# Shaping a minibinder against a bacterial DNA repair methyltransferase

The target is a bacterial methylated-DNA--protein-cysteine methyltransferase, a protein that repairs DNA by moving an alkyl group from a damaged base onto its own cysteine.

Target sequence: MKNIFFYQTDLGEIGIAANGNAVTNLYLKKENIPRDTVVQETELIKEAARQLQDYLAGKLRDFNLPLAPAGTEFMRRVWESLRAIPYGQTRSYQEVAQSVGNKKASRAVGLANNRNPIPIFIPCHRVIGANGKLVGYGGGLEIKAYLLDLEKPS

The site combines helical surfaces, which include Y93, Q94 and R107, with a long loop running from I128 to G139. A 94-residue minibinder meets it with three strands, nearby loops and a helix.

Starting binder: QLKELALEAYFFNIEDPKTGKEYNVEATVSFDFKKKEFFLDIVDENKKILKKGVPVDPEKAKKLSESGDFFNPEPYLPSDEEVEKEVRKVLGVN

In silico complex, binder last:
Amino acid sequence: MKNIFFYQTDLGEIGIAANGNAVTNLYLKKENIPRDTVVQETELIKEAARQLQDYLAGKLRDFNLPLAPAGTEFMRRVWESLRAIPYGQTRSYQEVAQSVGNKKASRAVGLANNRNPIPIFIPCHRVIGANGKLVGYGGGLEIKAYLLDLEKPS
Amino acid sequence: QLKELALEAYFFNIEDPKTGKEYNVEATVSFDFKKKEFFLDIVDENKKILKKGVPVDPEKAKKLSESGDFFNPEPYLPSDEEVEKEVRKVLGVN
């Protein structure tokens, strides 16, 4: 059973979902939220929101939360690799692919990055094109640019 | 500036069968809104630019442009095989 609660942030209204043990989702858009999730602010969700607000305020750089993103084993390996990217740093898609031992998955890293169910806590915004450009579609580029700018030293 | 939109990144590990040399490259597919074309920027593992602005799959680019589905472009993106073919040409590998 998943619980969800909503918070007003500088990124707009954000939903945080968790099971009894871990954060499972962060929703940047309300229309993506499953209907079978119970609205209840658990202690884990409250702590996740506190860390999120501190991060957005520039007061926190490293999250300390249990995360359980649902996906394929390959996707989970990619997401774990993303968690290792330090605050204020970036990696290319090929750097992530090499770190997870992927010899042939041509779009698979980009697809895993786009399907990250817990953005921000899993820092998919820290992956950019090797050409220096932000990659993505569907309006997510604005949030990605915002988070990268937040993480810049000056 | 929406002159172009970088839509997807492709990663390839390619071995030249003649030399045994391995290439790890990232190709980023972008859409050029003026030309209504896809193009690739191809970069090696050291982030060195191998080639920029490589045209790819003009038929799918036309379909994307006509559909206007820039929020859901996945059905119109070049296949892995089509991008790899262009990368191999740039590398000079069969």

Every structure and binding outcome here is computed, and none is measured. Each variant is compared with the incumbent, the best design up to that point, and mutations always refer to the binder.

## The binder's long loop and first strand

With F71W, the binder's predicted association with the target deteriorates sharply. F71 sits in a loop and rests against target G138, whereas the tryptophan variant has no reliable docking arrangement. The larger double ring may fit poorly so close to the target's backbone.

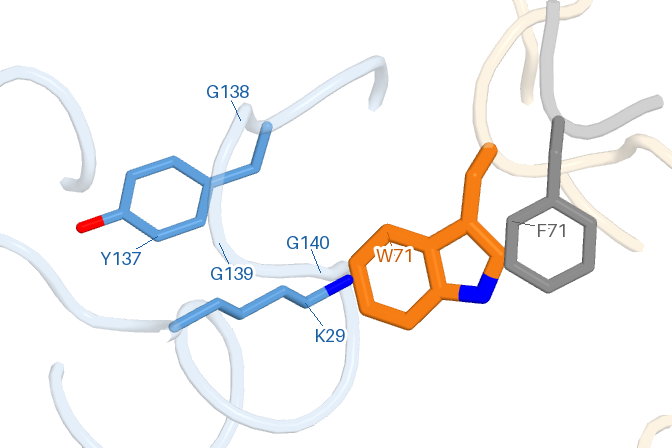
F71W near target Y137, G138 and G139, with the old side chain in gray, the new one in orange and target residues in blue. Only one of the repeated predictions is pictured each time, with dashes for its possible hydrogen bonds; the text counts only contacts that most of the models share.

The predicted effect of F11R on binding is a large reduction. On the first strand, F11 lies against target Q94 and A97 while its backbone hydrogen-bonds to target S106. With arginine, the complex becomes uncertain, perhaps because a flexible, charged chain cannot replace a flat, nonpolar ring against this helix.

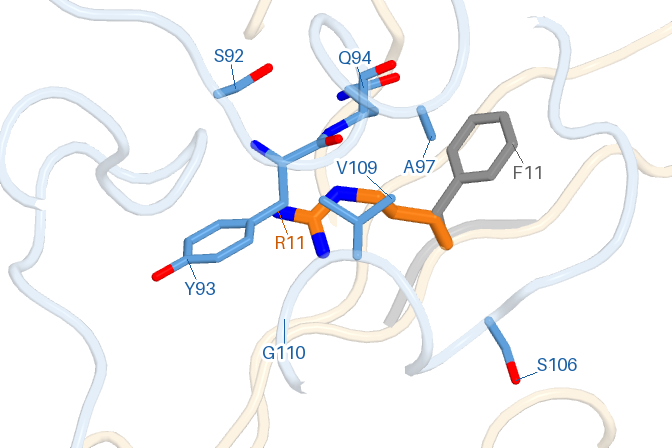
F11R laid onto the earlier design's pose, near target Q94, A97 and S106.

In the L77K variant, the modelled hold on the target is much weaker. L77, a loop residue, only grazes target R107, yet lysine leaves the binder without a dependable placement. Repulsion from the arginine or disruption of the binder's loop could be responsible.

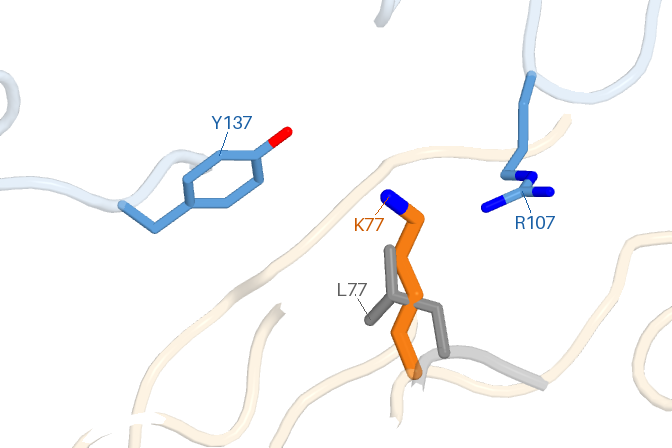
L77K laid onto the earlier design's pose, near target R107 and Y137.

Swapping in F71K is expected to make a stronger binder, and this variant becomes the incumbent. The ring's packing on target G138 gives way to light contact with target Y137 and G138. These contacts do not explain the gain, but evidently phenylalanine is not required here.

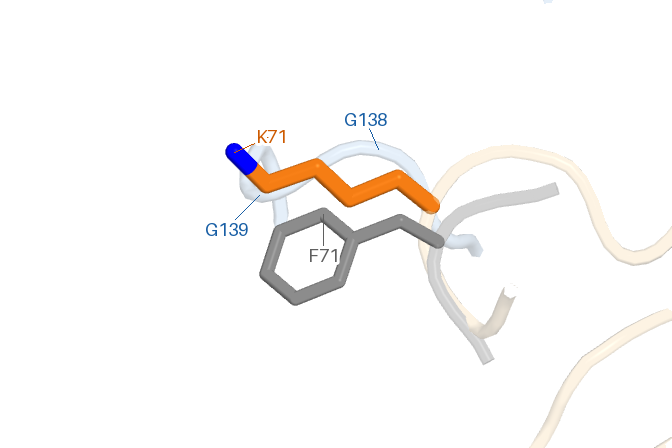
F71K beside target G138 and G139.

## The sheet against the target's long loop

The predicted verdict on D41P is greatly reduced binding. On the third strand, D41 packs against and hydrogen-bonds to target N131, and forms a salt bridge with target K133. Proline keeps only a faint touch on N131 and may also distort the strand. New packing between binder T28 and target V135 does not compensate.

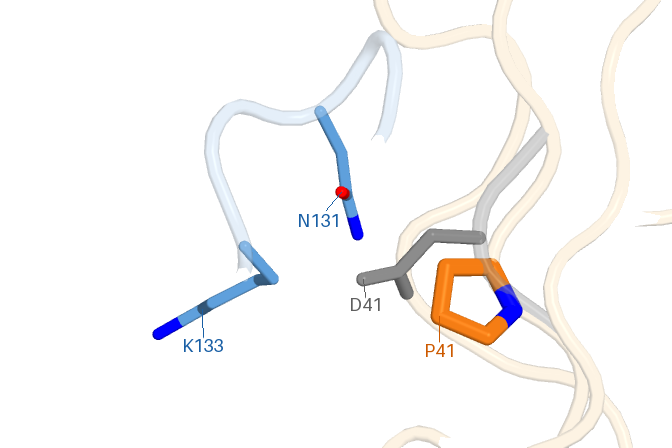
D41P beside target N131 and K133.

With L7F/N13D/N24G/V43A, modelled binding falls off steeply. Position 7 packs on target Y137 either way, D13 settles against target K103, and G24 loses a marginal contact with target Q98. On the third strand, alanine gives up most of valine's packing on target A130 and N131. That loss is a plausible cause, since binder F11 and I49 actually gain contacts, but the mutations cannot be judged separately.

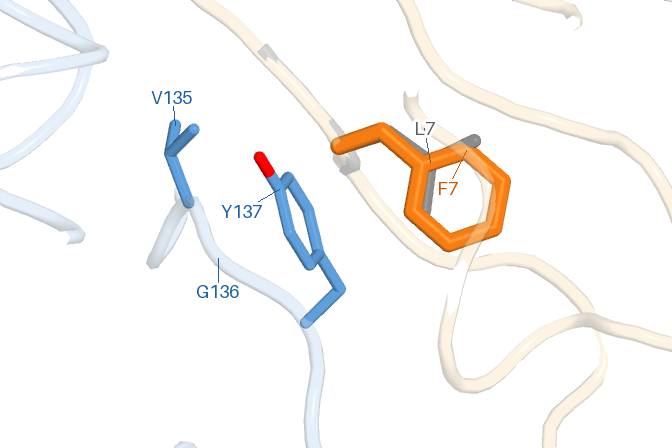
L7F beside target V135, G136 and Y137.

The computed effect of E8M is a large improvement, making this the new incumbent. On the first strand, glutamate lies against target R107 and G110. Methionine keeps those contacts and also reaches target L111 and Y137, while binder E26 picks up target G129. A nearby arginine might suggest an acidic partner, but this patch appears to prefer a flexible, hydrophobic chain that can bridge helix and loop.

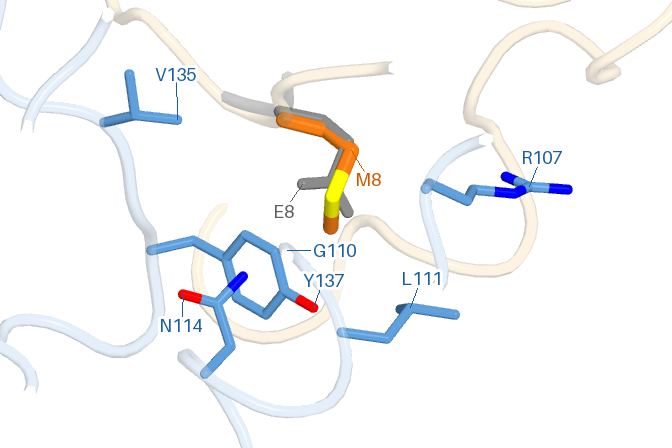
E8M among target R107, G110, L111 and Y137.

In the D41L variant, the predicted hold is weaker. Leucine still packs on target N131, but it can make neither the hydrogen bond nor the salt bridge to target K133. Binder V43 also loses contact with N131, and binder E26 with target G129. As with proline, the missing carboxylate is the likely problem.

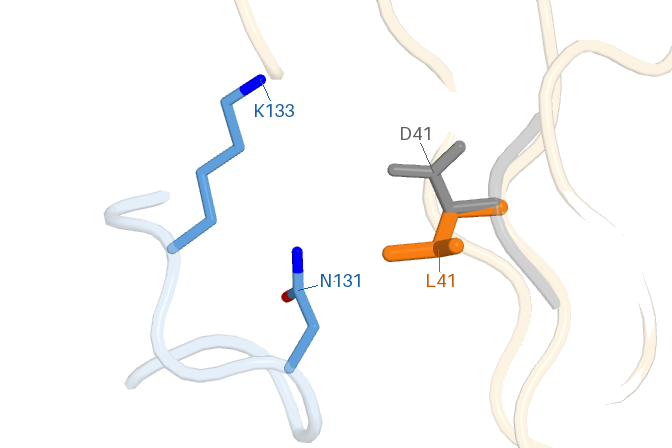
D41L beside target N131 and K133.

## The middle strand and its surroundings

Swapping in E26M is predicted to leave a far weaker binder. From the second strand, E26 hydrogen-bonds to the backbone of target Y93, Q94 and A130, and packs closely among them. With methionine, no convincing complex emerges. Backbone NH groups at the start of a helix suit a carboxylate, and a nonpolar chain probably leaves them unsatisfied.

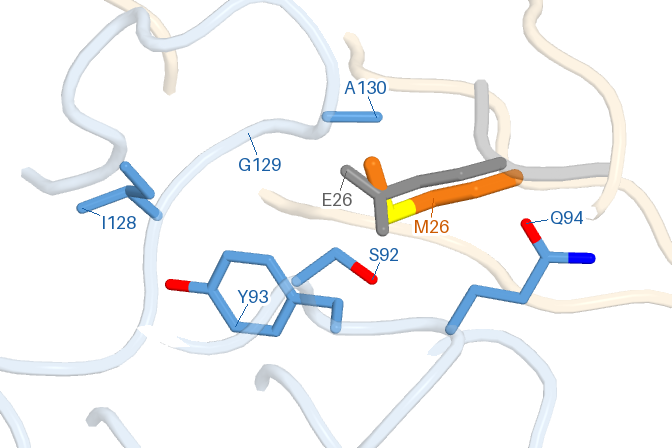
E26M near target Y93, Q94, G129 and A130.

The computed verdict on N13Q is essentially unchanged binding, so the incumbent stays. N13, on the first strand, has no consistent partner in the incumbent. The longer glutamine reaches target K103, and binder F12 meets target S106, but these peripheral contacts seem to add little.

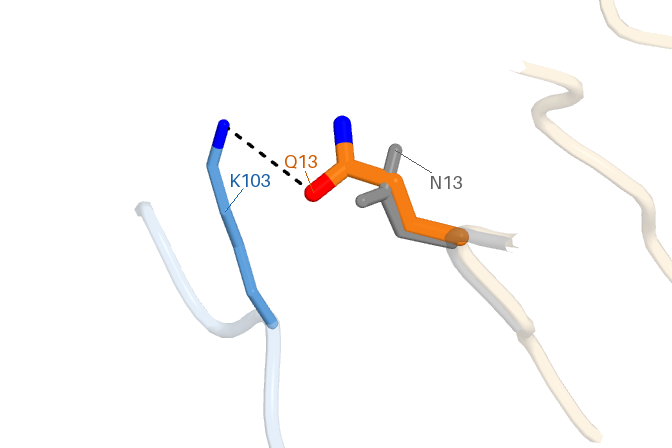
N13Q beside target K103.

With L5D, the modelled association deteriorates badly. L5, on the first strand, just brushes target G136 and L141, while aspartate presses against L141. Binder A6 and T28 gain hydrogen bonds to target L134 and N131 respectively, though binder D41 loses its packing on N131. Placing a charge against leucine may cost more than the new bonds return.

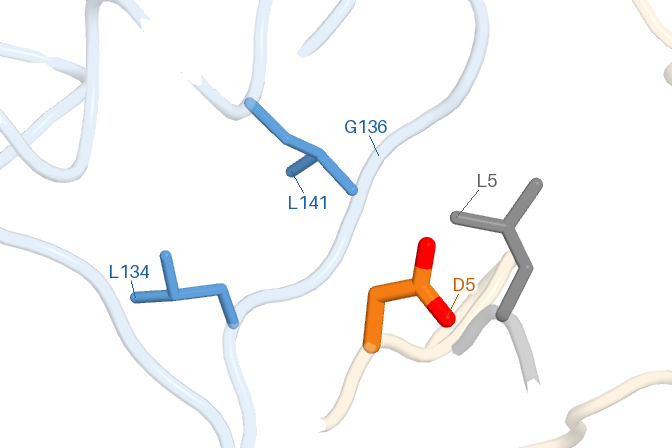
L5D near target L134, G136 and L141.

## Charges and loop contacts across the site

The predicted effect of E74K is a severe reduction in binding. From the binder's loop, E74 forms a salt bridge with target R115, hydrogen-bonds to target Y137, and packs on both Y137 and L111. The lysine variant cannot be placed with confidence, plausibly because attraction to R115 turns into repulsion.

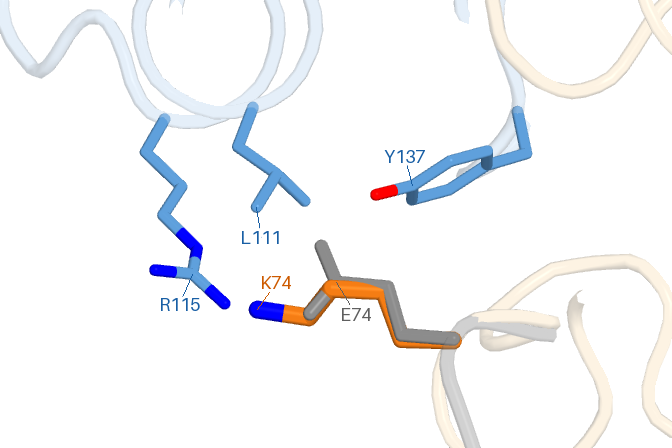
E74K laid onto the earlier design's pose, near target L111, R115 and Y137.

In the E26R variant, the computed hold is far weaker. The binder docks differently, exchanging its bonds to the backbone of target Y93, Q94 and A130 for a salt bridge with the target's E41. Like methionine, arginine seems unable to replace a hydrogen-bond acceptor in the original site.

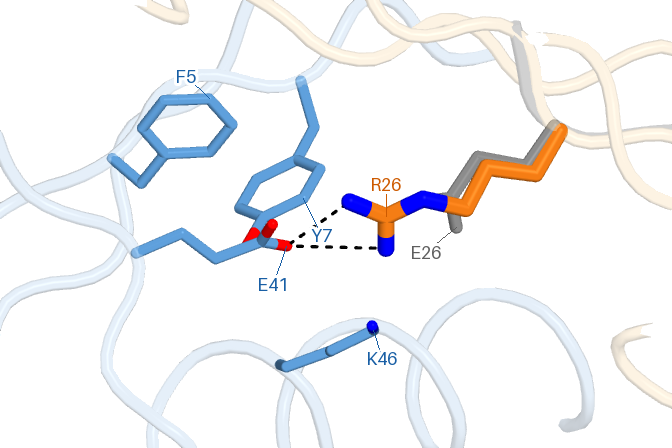
E26R with the old binder laid onto the new pose, near target F5, Y7, E41 and K46.

Swapping in N13Q/T28I/E59K/K71Y is expected to strengthen binding, and the whole set passes into the new incumbent. Q13 and the helix residue K59 have no lasting target contacts. On the second strand, I28 packs on target G129 and N131, where threonine only skimmed N131 and V135, while binder E26 loses its contact with G129.

In the previous incumbent, K71 shares a backbone hydrogen bond with target G138 but sits near the like charge of target K29. Tyrosine keeps that bond, removes the charge, adds a side-chain bond to the G138 backbone, and packs on G138 and G139. Positions 28 and 71 are plausible contributors, though neither change is isolated.

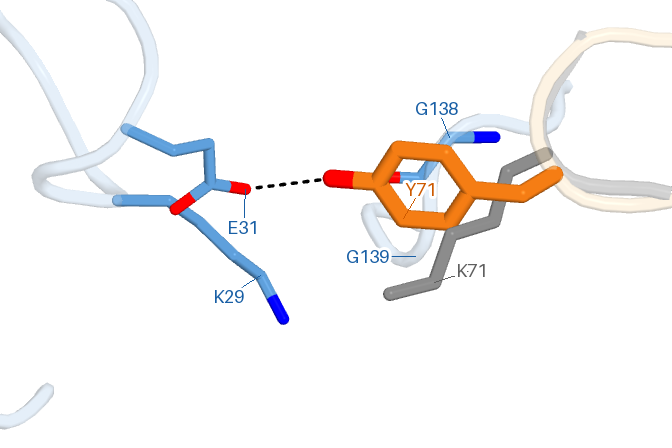
K71Y near target K29, E31, G138 and G139.

The predicted verdict on E4Y/F39Y/D41G/E45I is much poorer binding. E4 and D41 both lose their salt bridges to target K133, and G41 also abandons target N131. Y39 loses a slight touch on K133, while position 45 stays marginal. Binder P78 gains a backbone bond to target R107, but Y71 slips off target G139. Stripping K133 of its acidic partners fits the earlier results at position 41, although the blame may be shared.

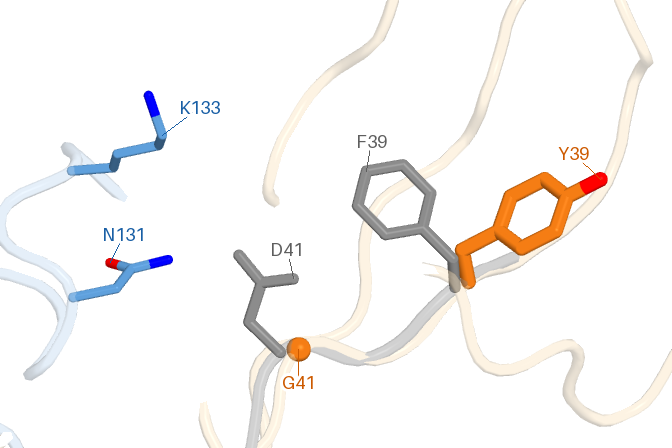
D41G and F39Y near target N131 and K133.

With E4S/Y10P/K47Q/E74Q, predicted association drops heavily. The salt bridges to target K133, E95 and R115 from positions 4, 47 and 74 disappear, although the glutamines hydrogen-bond to target E95 and Y137. Proline gives up Y10's packing on target S106 and R107. Binder F11 gains contact with S106, but binder M8 pulls away from target R107, G110 and L111. With so much disturbed, no single mutation can be blamed.

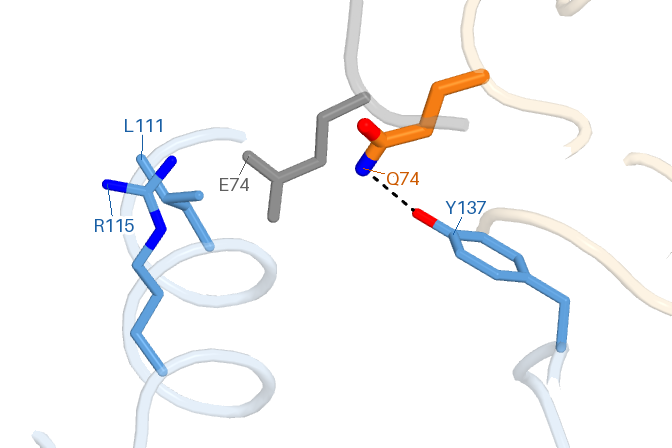
E74Q beside target L111, R115 and Y137.

## The whole interface

The best design carries E8M/N13Q/T28I/E59K/F71Y relative to the start. It is predicted to bind far better than the starting binder, with a confidently modelled interface.

Final binder: QLKELALMAYFFQIEDPKTGKEYNVEAIVSFDFKKKEFFLDIVDENKKILKKGVPVDPKKAKKLSESGDFYNPEPYLPSDEEVEKEVRKVLGVN

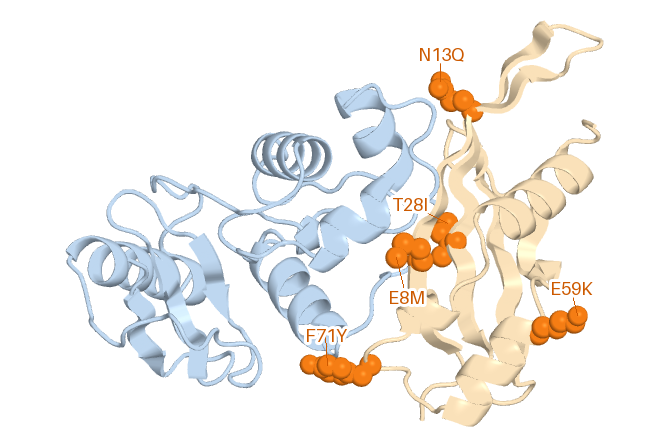
The final complex, with the target in pale blue, the binder in pale orange and side chains that differ from the start as orange spheres.

The predictions favor acidic side chains at particular binder positions: E26 against the backbone of target Y93, Q94 and A130, D41 beside target N131 and K133, and E74 facing target R115. The salt bridges from binder E4 and K47 look worth keeping, though they were only changed in combinations.

They also favor nonpolar packing, with methionine at position 8 reaching target L111 and Y137, and phenylalanine at 11 against target Q94 and A97. Binder I28, V43 and Y71 suit the target's long loop, on less direct evidence.

The changes to avoid, by these predictions, are removing the key carboxylates, introducing aspartate at 5, arginine at 11 or lysine at 77, and placing tryptophan at 71.